Fitting a helical minibinder to the strands of a bacterial Ig-like domain

A phenylalanine sits on a surface strand of the target, a bacterial Ig-like domain-containing protein from an Anaerolineae bacterium. The same site offers valines, a leucine, an aspartate and a loop with two consecutive prolines. The binder is a 94-residue helical protein that faces this surface with its first two helices. All structures and binding effects described here are computed, and none has been checked by experiment.

Target sequence: MIKRLCWLLVLGGLAGCNLMADTTTPTPPATPDVPQVAFNAPPNRVQVFDGVLMDLDIVAQDTTAGIARVELYVDGELHTEGEPEVPPTPLFRVSMNWYAQGVGFHTLTAVAYRPDDTPSQEATIVVEVVART

Starting binder: QSRRYAEGYLNNIDIIAEAKDLEALELVLNPSSYNLVGILRREELPPEFAEEYISRLKEVLEEIKRSGIKSELVEEKIKAFEDFIEELERKLAQ

Predicted structure:
Amino acid sequence: MIKRLCWLLVLGGLAGCNLMADTTTPTPPATPDVPQVAFNAPPNRVQVFDGVLMDLDIVAQDTTAGIARVELYVDGELHTEGEPEVPPTPLFRVSMNWYAQGVGFHTLTAVAYRPDDTPSQEATIVVEVVART
Amino acid sequence: QSRRYAEGYLNNIDIIAEAKDLEALELVLNPSSYNLVGILRREELPPEFAEEYISRLKEVLEEIKRSGIKSELVEEKIKAFEDFIEELERKLAQ
Repeated sequence: MIKRLCWLLVLGGLAGCNLMADTTTPTPPATPDVPQVAFNAPPNRVQVFDGVLMDLDIVAQDTTAGIARVELYVDGELHTEGEPEVPPTPLFRVSMNWYAQGVGFHTLTAVAYRPDDTPSQEATIVVEVVART
Repeated sequence: QSRRYAEGYLNNIDIIAEAKDLEALELVLNPSSYNLVGILRREELPPEFAEEYISRLKEVLEEIKRSGIKSELVEEKIKAFEDFIEELERKLAQ
């Protein structure tokens, strides 16, 4: 019944009302207006055998000025980059290749850029390369 | 650079073929490791390599099925590869 739901909301409201009024929570810092970037694939901490050619599916978005390019870093070194067919674009999805070589953990970092070179926050995943025996 | 990537895709099949037990198969048959959707999006995959890729992948999947290793996860992953093969064949059909 709707009145039972109102009781639940009132109990939550009463319990939280004084707490919220008495709690001075700092406003979180505003997120800078920068492009957004993420790995759609592979998932973070994926395990792959040593020597596998990986495809990396990266998505970048920016409604302010659009995406001009995406850079991929492997273990802190620039590996490759991609550009939309017609830059800038508000949504850019790109597939990049990486040979997963060297047993151990590898850090992959993507950064997207506006035409004026404003960078995104870094998107980071870890890939675990495992020996094939 | 599409020729270099084609060789890499064939090498991935060789790596899959090396898996001989359940633990190795569960790791190596992870579609996320190869991003099969990404392969389908590539317009520059040379047709001769695509045909070899499909043939080799089918052969390796049949070898895994004949191995007698029973796992719902392995069977599910094989199905995902088979669906990918069908979609790639449709893309290449003339």

In the starting model, the binder's I15, L27 and V28 gather around that phenylalanine, target F49. Along helix 1, binder Y5 and Y9 rest on target L53, while binder N12 hydrogen-bonds to the backbone of that leucine. Each mutant is made from the baseline, the best design so far, and is compared with it.

P31Q, in binder helix 2, gives stronger predicted binding. The proline has no lasting contact with the target, whereas the glutamine lies against target V48 and V52 and hydrogen-bonds to the backbone of F49. Elsewhere, binder N35 gains a hydrogen bond to target D55, and binder R41 loses its salt bridge to target D57. Glutamine plausibly suits this spot because its methylene groups can cover the valines while its amide meets the strand backbone. Removing a proline may also relax the helix. This mutant becomes the baseline.

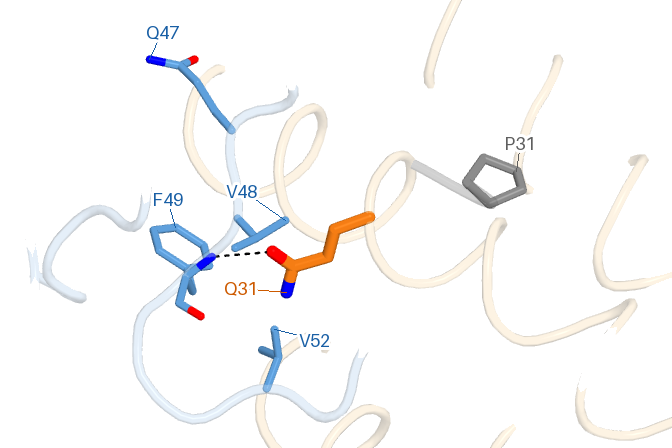
P31Q beside target Q47, V48, F49 and V52, with the old binder laid onto the new pose, the old side chain in gray, the new one in orange and target residues in blue. Dashes in these pictures mark polar contacts in a single prediction; the discussion ignores those that don't recur across predictions.

A24G is predicted to be neutral. The alanine in helix 2 touches target F49, and glycine gives up most of that contact. The salt bridge from binder E18 to target R132 also disappears, which suggests that neither interaction contributes much. The baseline keeps its alanine.

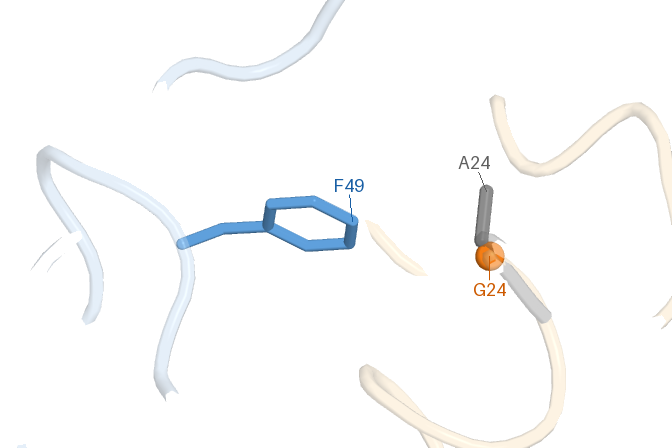
A24G next to target F49.

For N35H, the predicted effect is strongly negative. In the baseline, this helix 2 asparagine hydrogen-bonds to target D55 and to the backbone of target L53. Histidine only grazes D55, and the neighboring binder Y34 loses contact with target A41. Either the missing bonds or the bulk of the ring could be responsible.

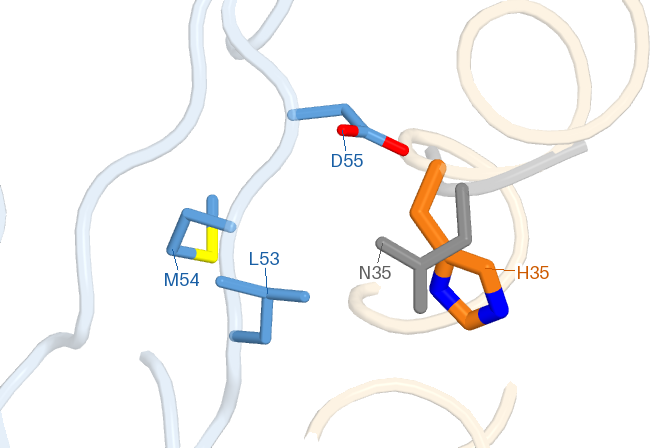
N35H with target L53, M54 and D55.

Y34R makes predicted binding much weaker. The tyrosine in helix 2 spreads across target A41, P42 and P43, but arginine retains only P42, and binder N35 loses its hydrogen bond to target D55. Aromatic rings stack well against prolines, and a flexible, charged side chain is probably a poor substitute on this nonpolar patch.

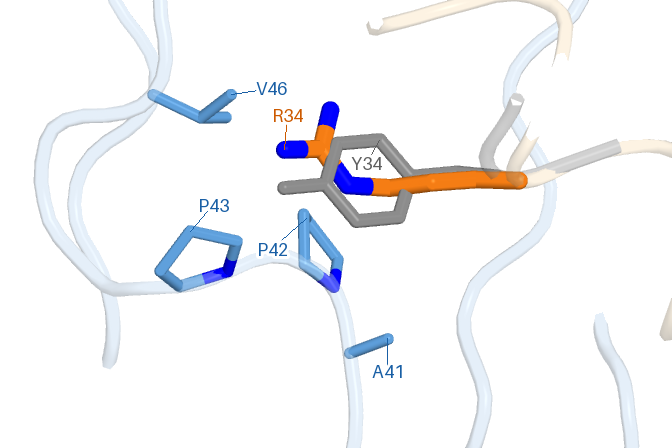
Y34R with target A41, P42, P43 and V46.

N35S leaves predicted binding about the same and is not carried forward. Serine gives up the asparagine's hydrogen bonds to target L53 and D55, while binder Y9 gains one to target N97. Histidine loses the same bonds at far greater cost, so size may matter more at binder position 35 than the bonds do, although the new Y9 bond could also compensate.

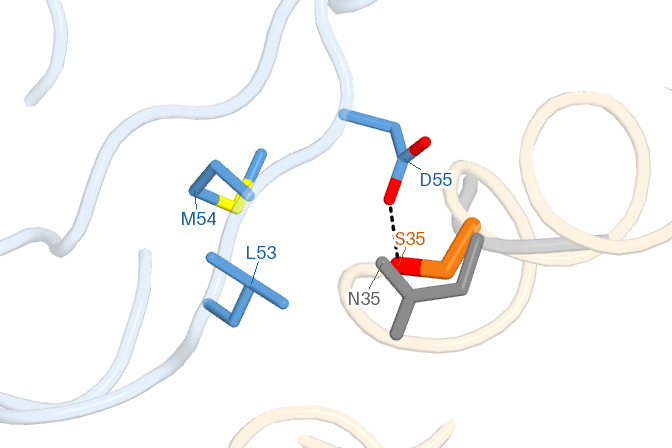
N35S with target L53, M54 and D55.

The mutant G8L/V28N/Q31L is far inferior by the score. The binder can no longer be placed reliably on the target, so only the old contacts can be read. Binder G8 in helix 1 skims target L53 and Y99, binder V28 rests on target F49, and binder Q31 makes a hydrogen bond that a leucine side chain cannot supply. Any of the three edits could contribute to the loss.

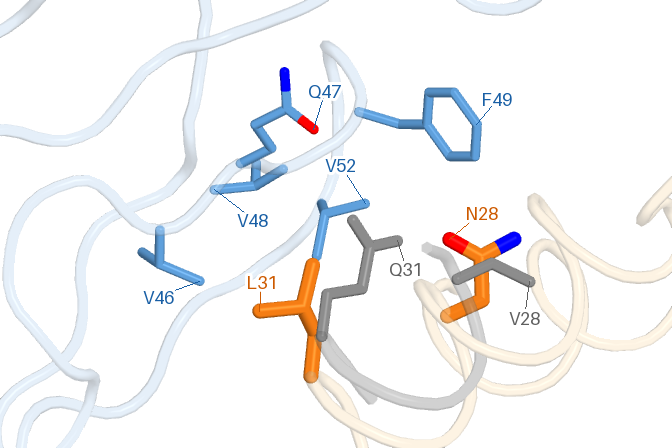
Q31L and V28N with target V46, Q47, V48, F49 and V52.

I15K/Q31L/Y34E is predicted to be highly deleterious, and its docked position is also uncertain. Lysine puts a positive charge where binder I15 lies against target V52 and the positive R132. Glutamate replaces the ring that covers the target's prolines, and the amide of binder Q31 is again removed. Q31L is shared with the preceding mutant, but neither isolates its effect.

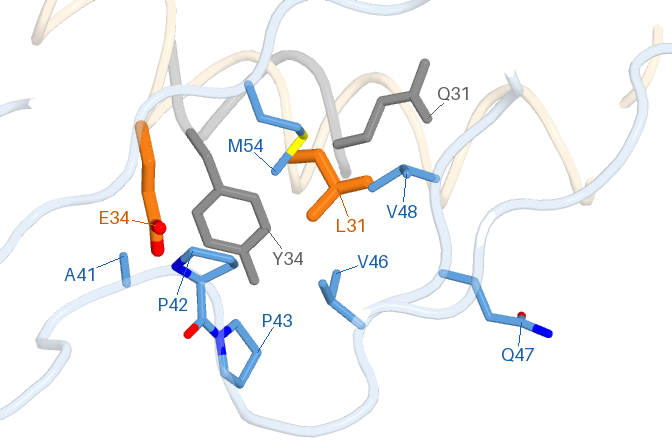
Q31L and Y34E, with the mutant laid onto the earlier design's pose, near target A41, P42, P43, V46, Q47, V48 and M54.

G8E/V28I/R42K has essentially no predicted effect, and the baseline stands. The glutamate reaches target L53, the isoleucine touches target V52 as well as F49, and the lysine, in the loop after helix 2, loses the arginine's hydrogen bond to target N97. Binder Y9 now bonds to N97, and binder Y34 reaches target M54. Against these gains, binder R4 loses its backbone hydrogen bond to target Y99, and binder E18 its salt bridge to target R132. The changes may simply cancel.

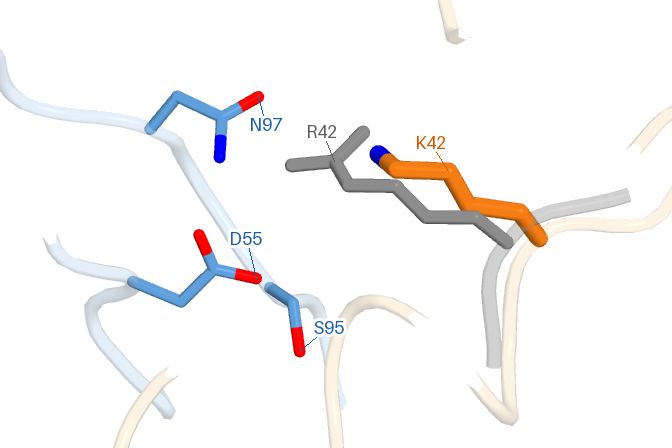
R42K with target D55, S95 and N97.

With G8N alone, predicted binding is much weaker. The asparagine presses against target L53, while the hydrogen bonds from binder R4 to target Y99 and from binder R42 to target N97 are lost. Glycine may let helix 1 approach the strands closely. However, the previous mutant carries a larger residue here and loses the same bonds without a net penalty, so the contacts do not fully explain this result.

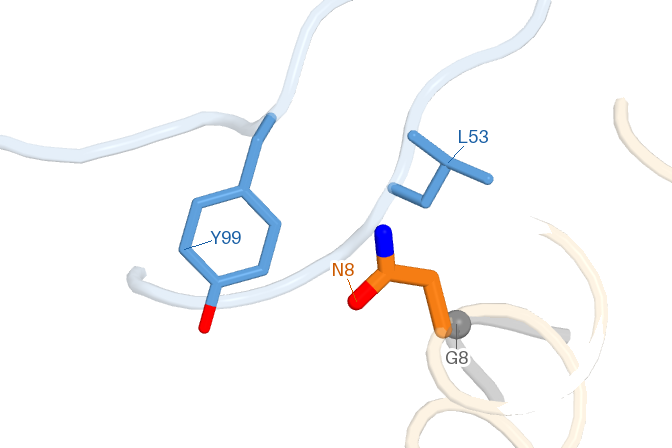
G8N with target L53 and Y99.

N35K has a large negative predicted effect. Although lysine might be expected to pair with target D55, it hardly meets that residue, and the asparagine's hydrogen bonds are gone. Binder Q31 also leaves target V52, and binder R41 no longer lies against target R93. As with histidine, a larger side chain seems to disturb the seating of helix 2, even when its charge is complementary.

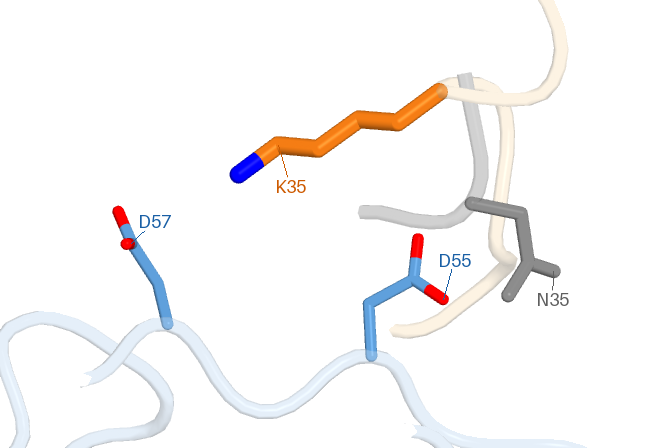
N35K near target D55 and D57, with the old binder laid onto the new pose.

L27R/N35F/E75K is markedly inferior by the score and yields no dependable model of the complex. Arginine replaces a helix 2 leucine that covers target Q47, V48 and F49, and phenylalanine adds bulk at binder position 35. Binder E75, in helix 4, has no persistent target contact in the baseline. The two interface edits are the likelier causes, but their shares cannot be separated.

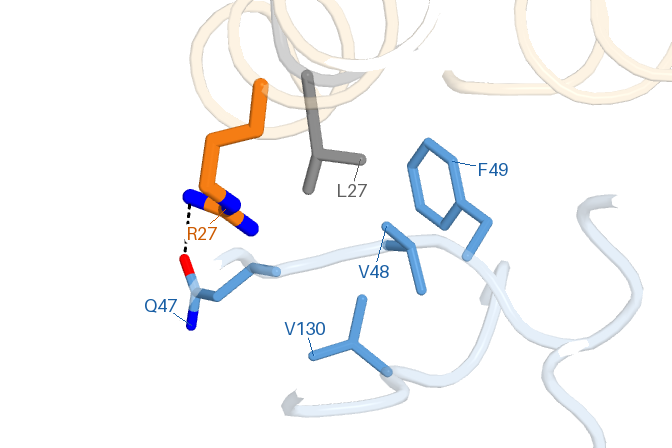
L27R with target Q47, V48, F49 and V130.

For N12Q/N35Y/R41K, predicted binding is far weaker, with no trustworthy bound arrangement. The edits replace both binder asparagines that hydrogen-bond to the backbone of target L53, along with the arginine that bonds to the backbone of target R93. Such bonds depend on side-chain reach, and tyrosine is another large residue at position 35, but no single edit can be blamed.

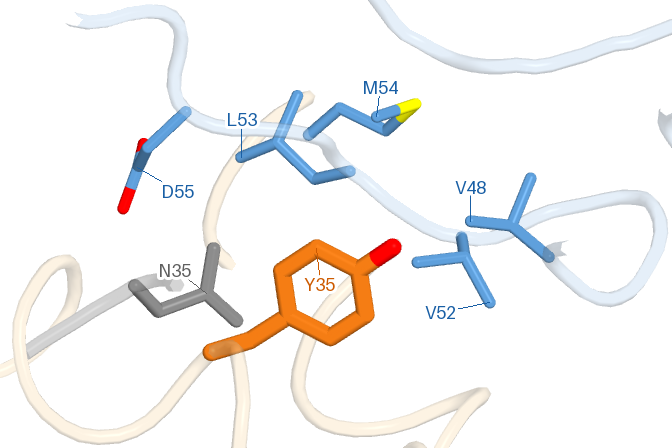
N35Y with target V48, V52, L53, M54 and D55.

A24L is predicted to be deleterious. Leucine still touches target F49, but binder L27 loses target Q47 and V48, and binder I15 loses target V52. Since glycine is tolerated here, a reasonable inference is that the extra bulk holds neighboring residues away from the strand.

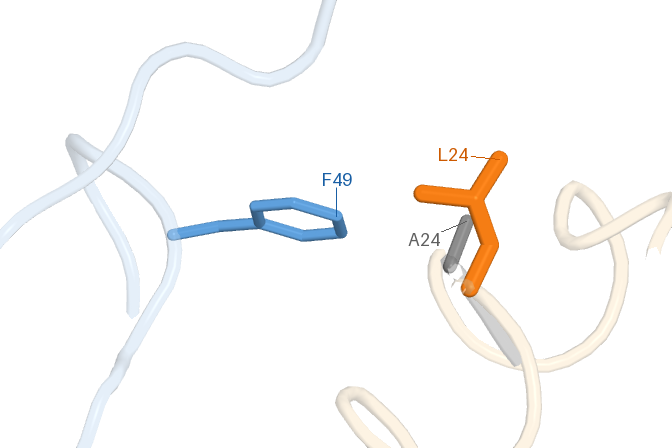
A24L next to target F49.

N12R greatly weakens predicted binding and leaves the binder's placement unresolved. In the baseline, this helix 1 asparagine nestles against target V52 and L53 and hydrogen-bonds to the L53 backbone. This single edit shows that the position is sensitive in its own right. A long, charged arginine probably cannot fit where the short amide does.

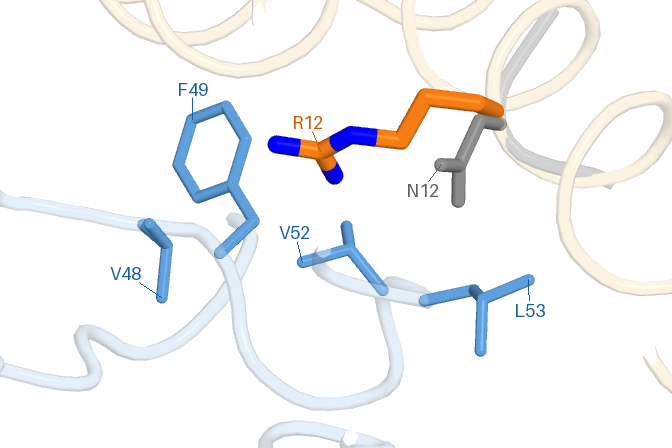
N12R, with the mutant laid onto the earlier design's pose, near target V48, F49, V52 and L53.

V28A is predicted to be beneficial and passes into the baseline. The valine in helix 2 rests on target F49, whereas alanine only brushes it, and binder I15 loses contact with target V52. These losses do not account for the gain. Alanine favors a helix more than the beta-branched valine does, and it may leave more room for F49, but both explanations are conjecture.

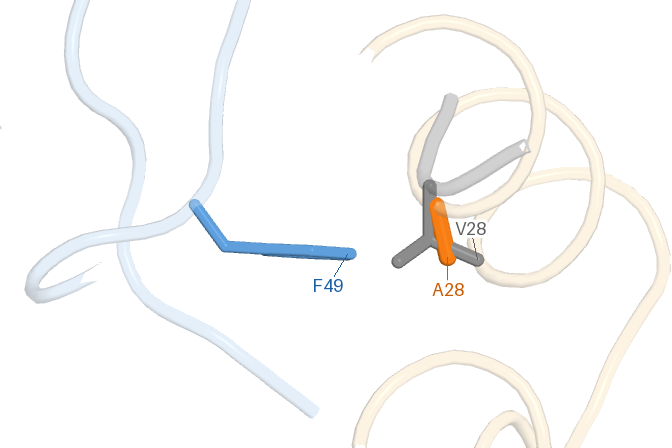
V28A next to target F49.

Y9R is level with the new baseline by the score and is not kept. In helix 1, arginine preserves the tyrosine's contact with target L53 and exchanges a hydrogen bond to target D55 for a salt bridge. Binder Y34 gains target M54, while binder R42 loses its bond to target N97. Both side chains apparently meet the need at position 9 for some nonpolar surface and a hydrogen-bond donor at the tip.

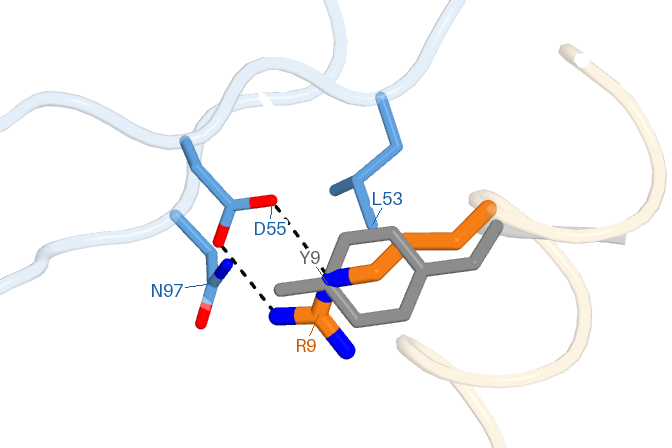
Y9R with target L53, D55 and N97.

For E18D/R42K/F81Y, the predicted effect is positive, and all three edits are carried forward. Binder positions 18, in helix 1, and 81, in helix 4, make no sustained target contact before or after. The lysine keeps the arginine's hydrogen bond to target N97, and binder Y9 gains one to the same residue. That Y9 bond also appears in mutants that bring no improvement, so the source of the gain remains unclear.

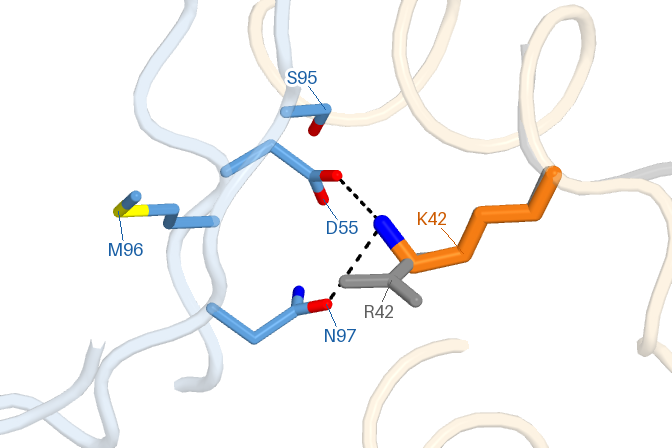
R42K with target D55, S95, M96 and N97.

Y34I is predicted to be strongly deleterious. The baseline tyrosine covers target A41, P42, P43 and V46, whereas isoleucine reaches only P42 and M54. New contacts from binder N12 to target V52 and from binder A28 to target F49 do not make up the difference. Taken with Y34R, this suggests that the patch calls for a broad ring and that hydrophobicity alone is insufficient.

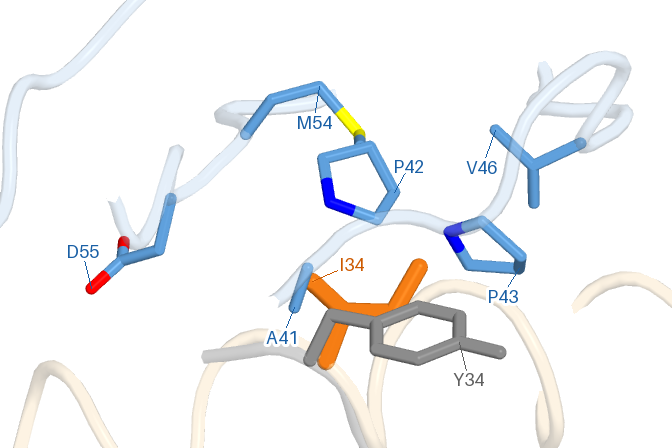
Y34I with target A41, P42, P43, V46, M54 and D55.

The best design overall is E18D/V28A/P31Q/R42K/F81Y. Its predicted binding is much stronger than that of the starting binder, and its interface is modeled with confidence.

Final binder: QSRRYAEGYLNNIDIIADAKDLEALELALNQSSYNLVGILRKEELPPEFAEEYISRLKEVLEEIKRSGIKSELVEEKIKAYEDFIEELERKLAQ

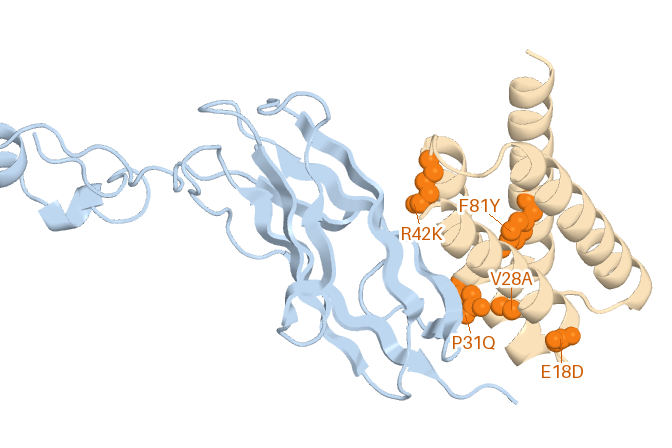
The final complex, with the target in pale blue, the binder in pale orange and the side chains that differ from the start as orange spheres.

For this target, the predictions favor a binder that offers amides to the strand backbone and covers the nonpolar surface beside it. Binder Q31 bonds to the backbone of target F49, and binder N12 and N35 to that of target L53, although serine also serves at position 35. Tyrosine is preferred at binder position 34, over target P42 and P43. The nonpolar binder residues I15 and L27 flank target F49, though neither is tested alone, and alanine suits the nearby binder positions 24 and 28. Binder position 9 accepts tyrosine or arginine against target L53 and D55.

On the binder, the predictions disfavor proline at position 31, arginine at 12, asparagine in place of glycine at 8, loss of the ring at 34, and added bulk at 24 or 35. Across this site, they tend to reward a side chain of fitting size and shape over one that merely brings more surface or an opposite charge.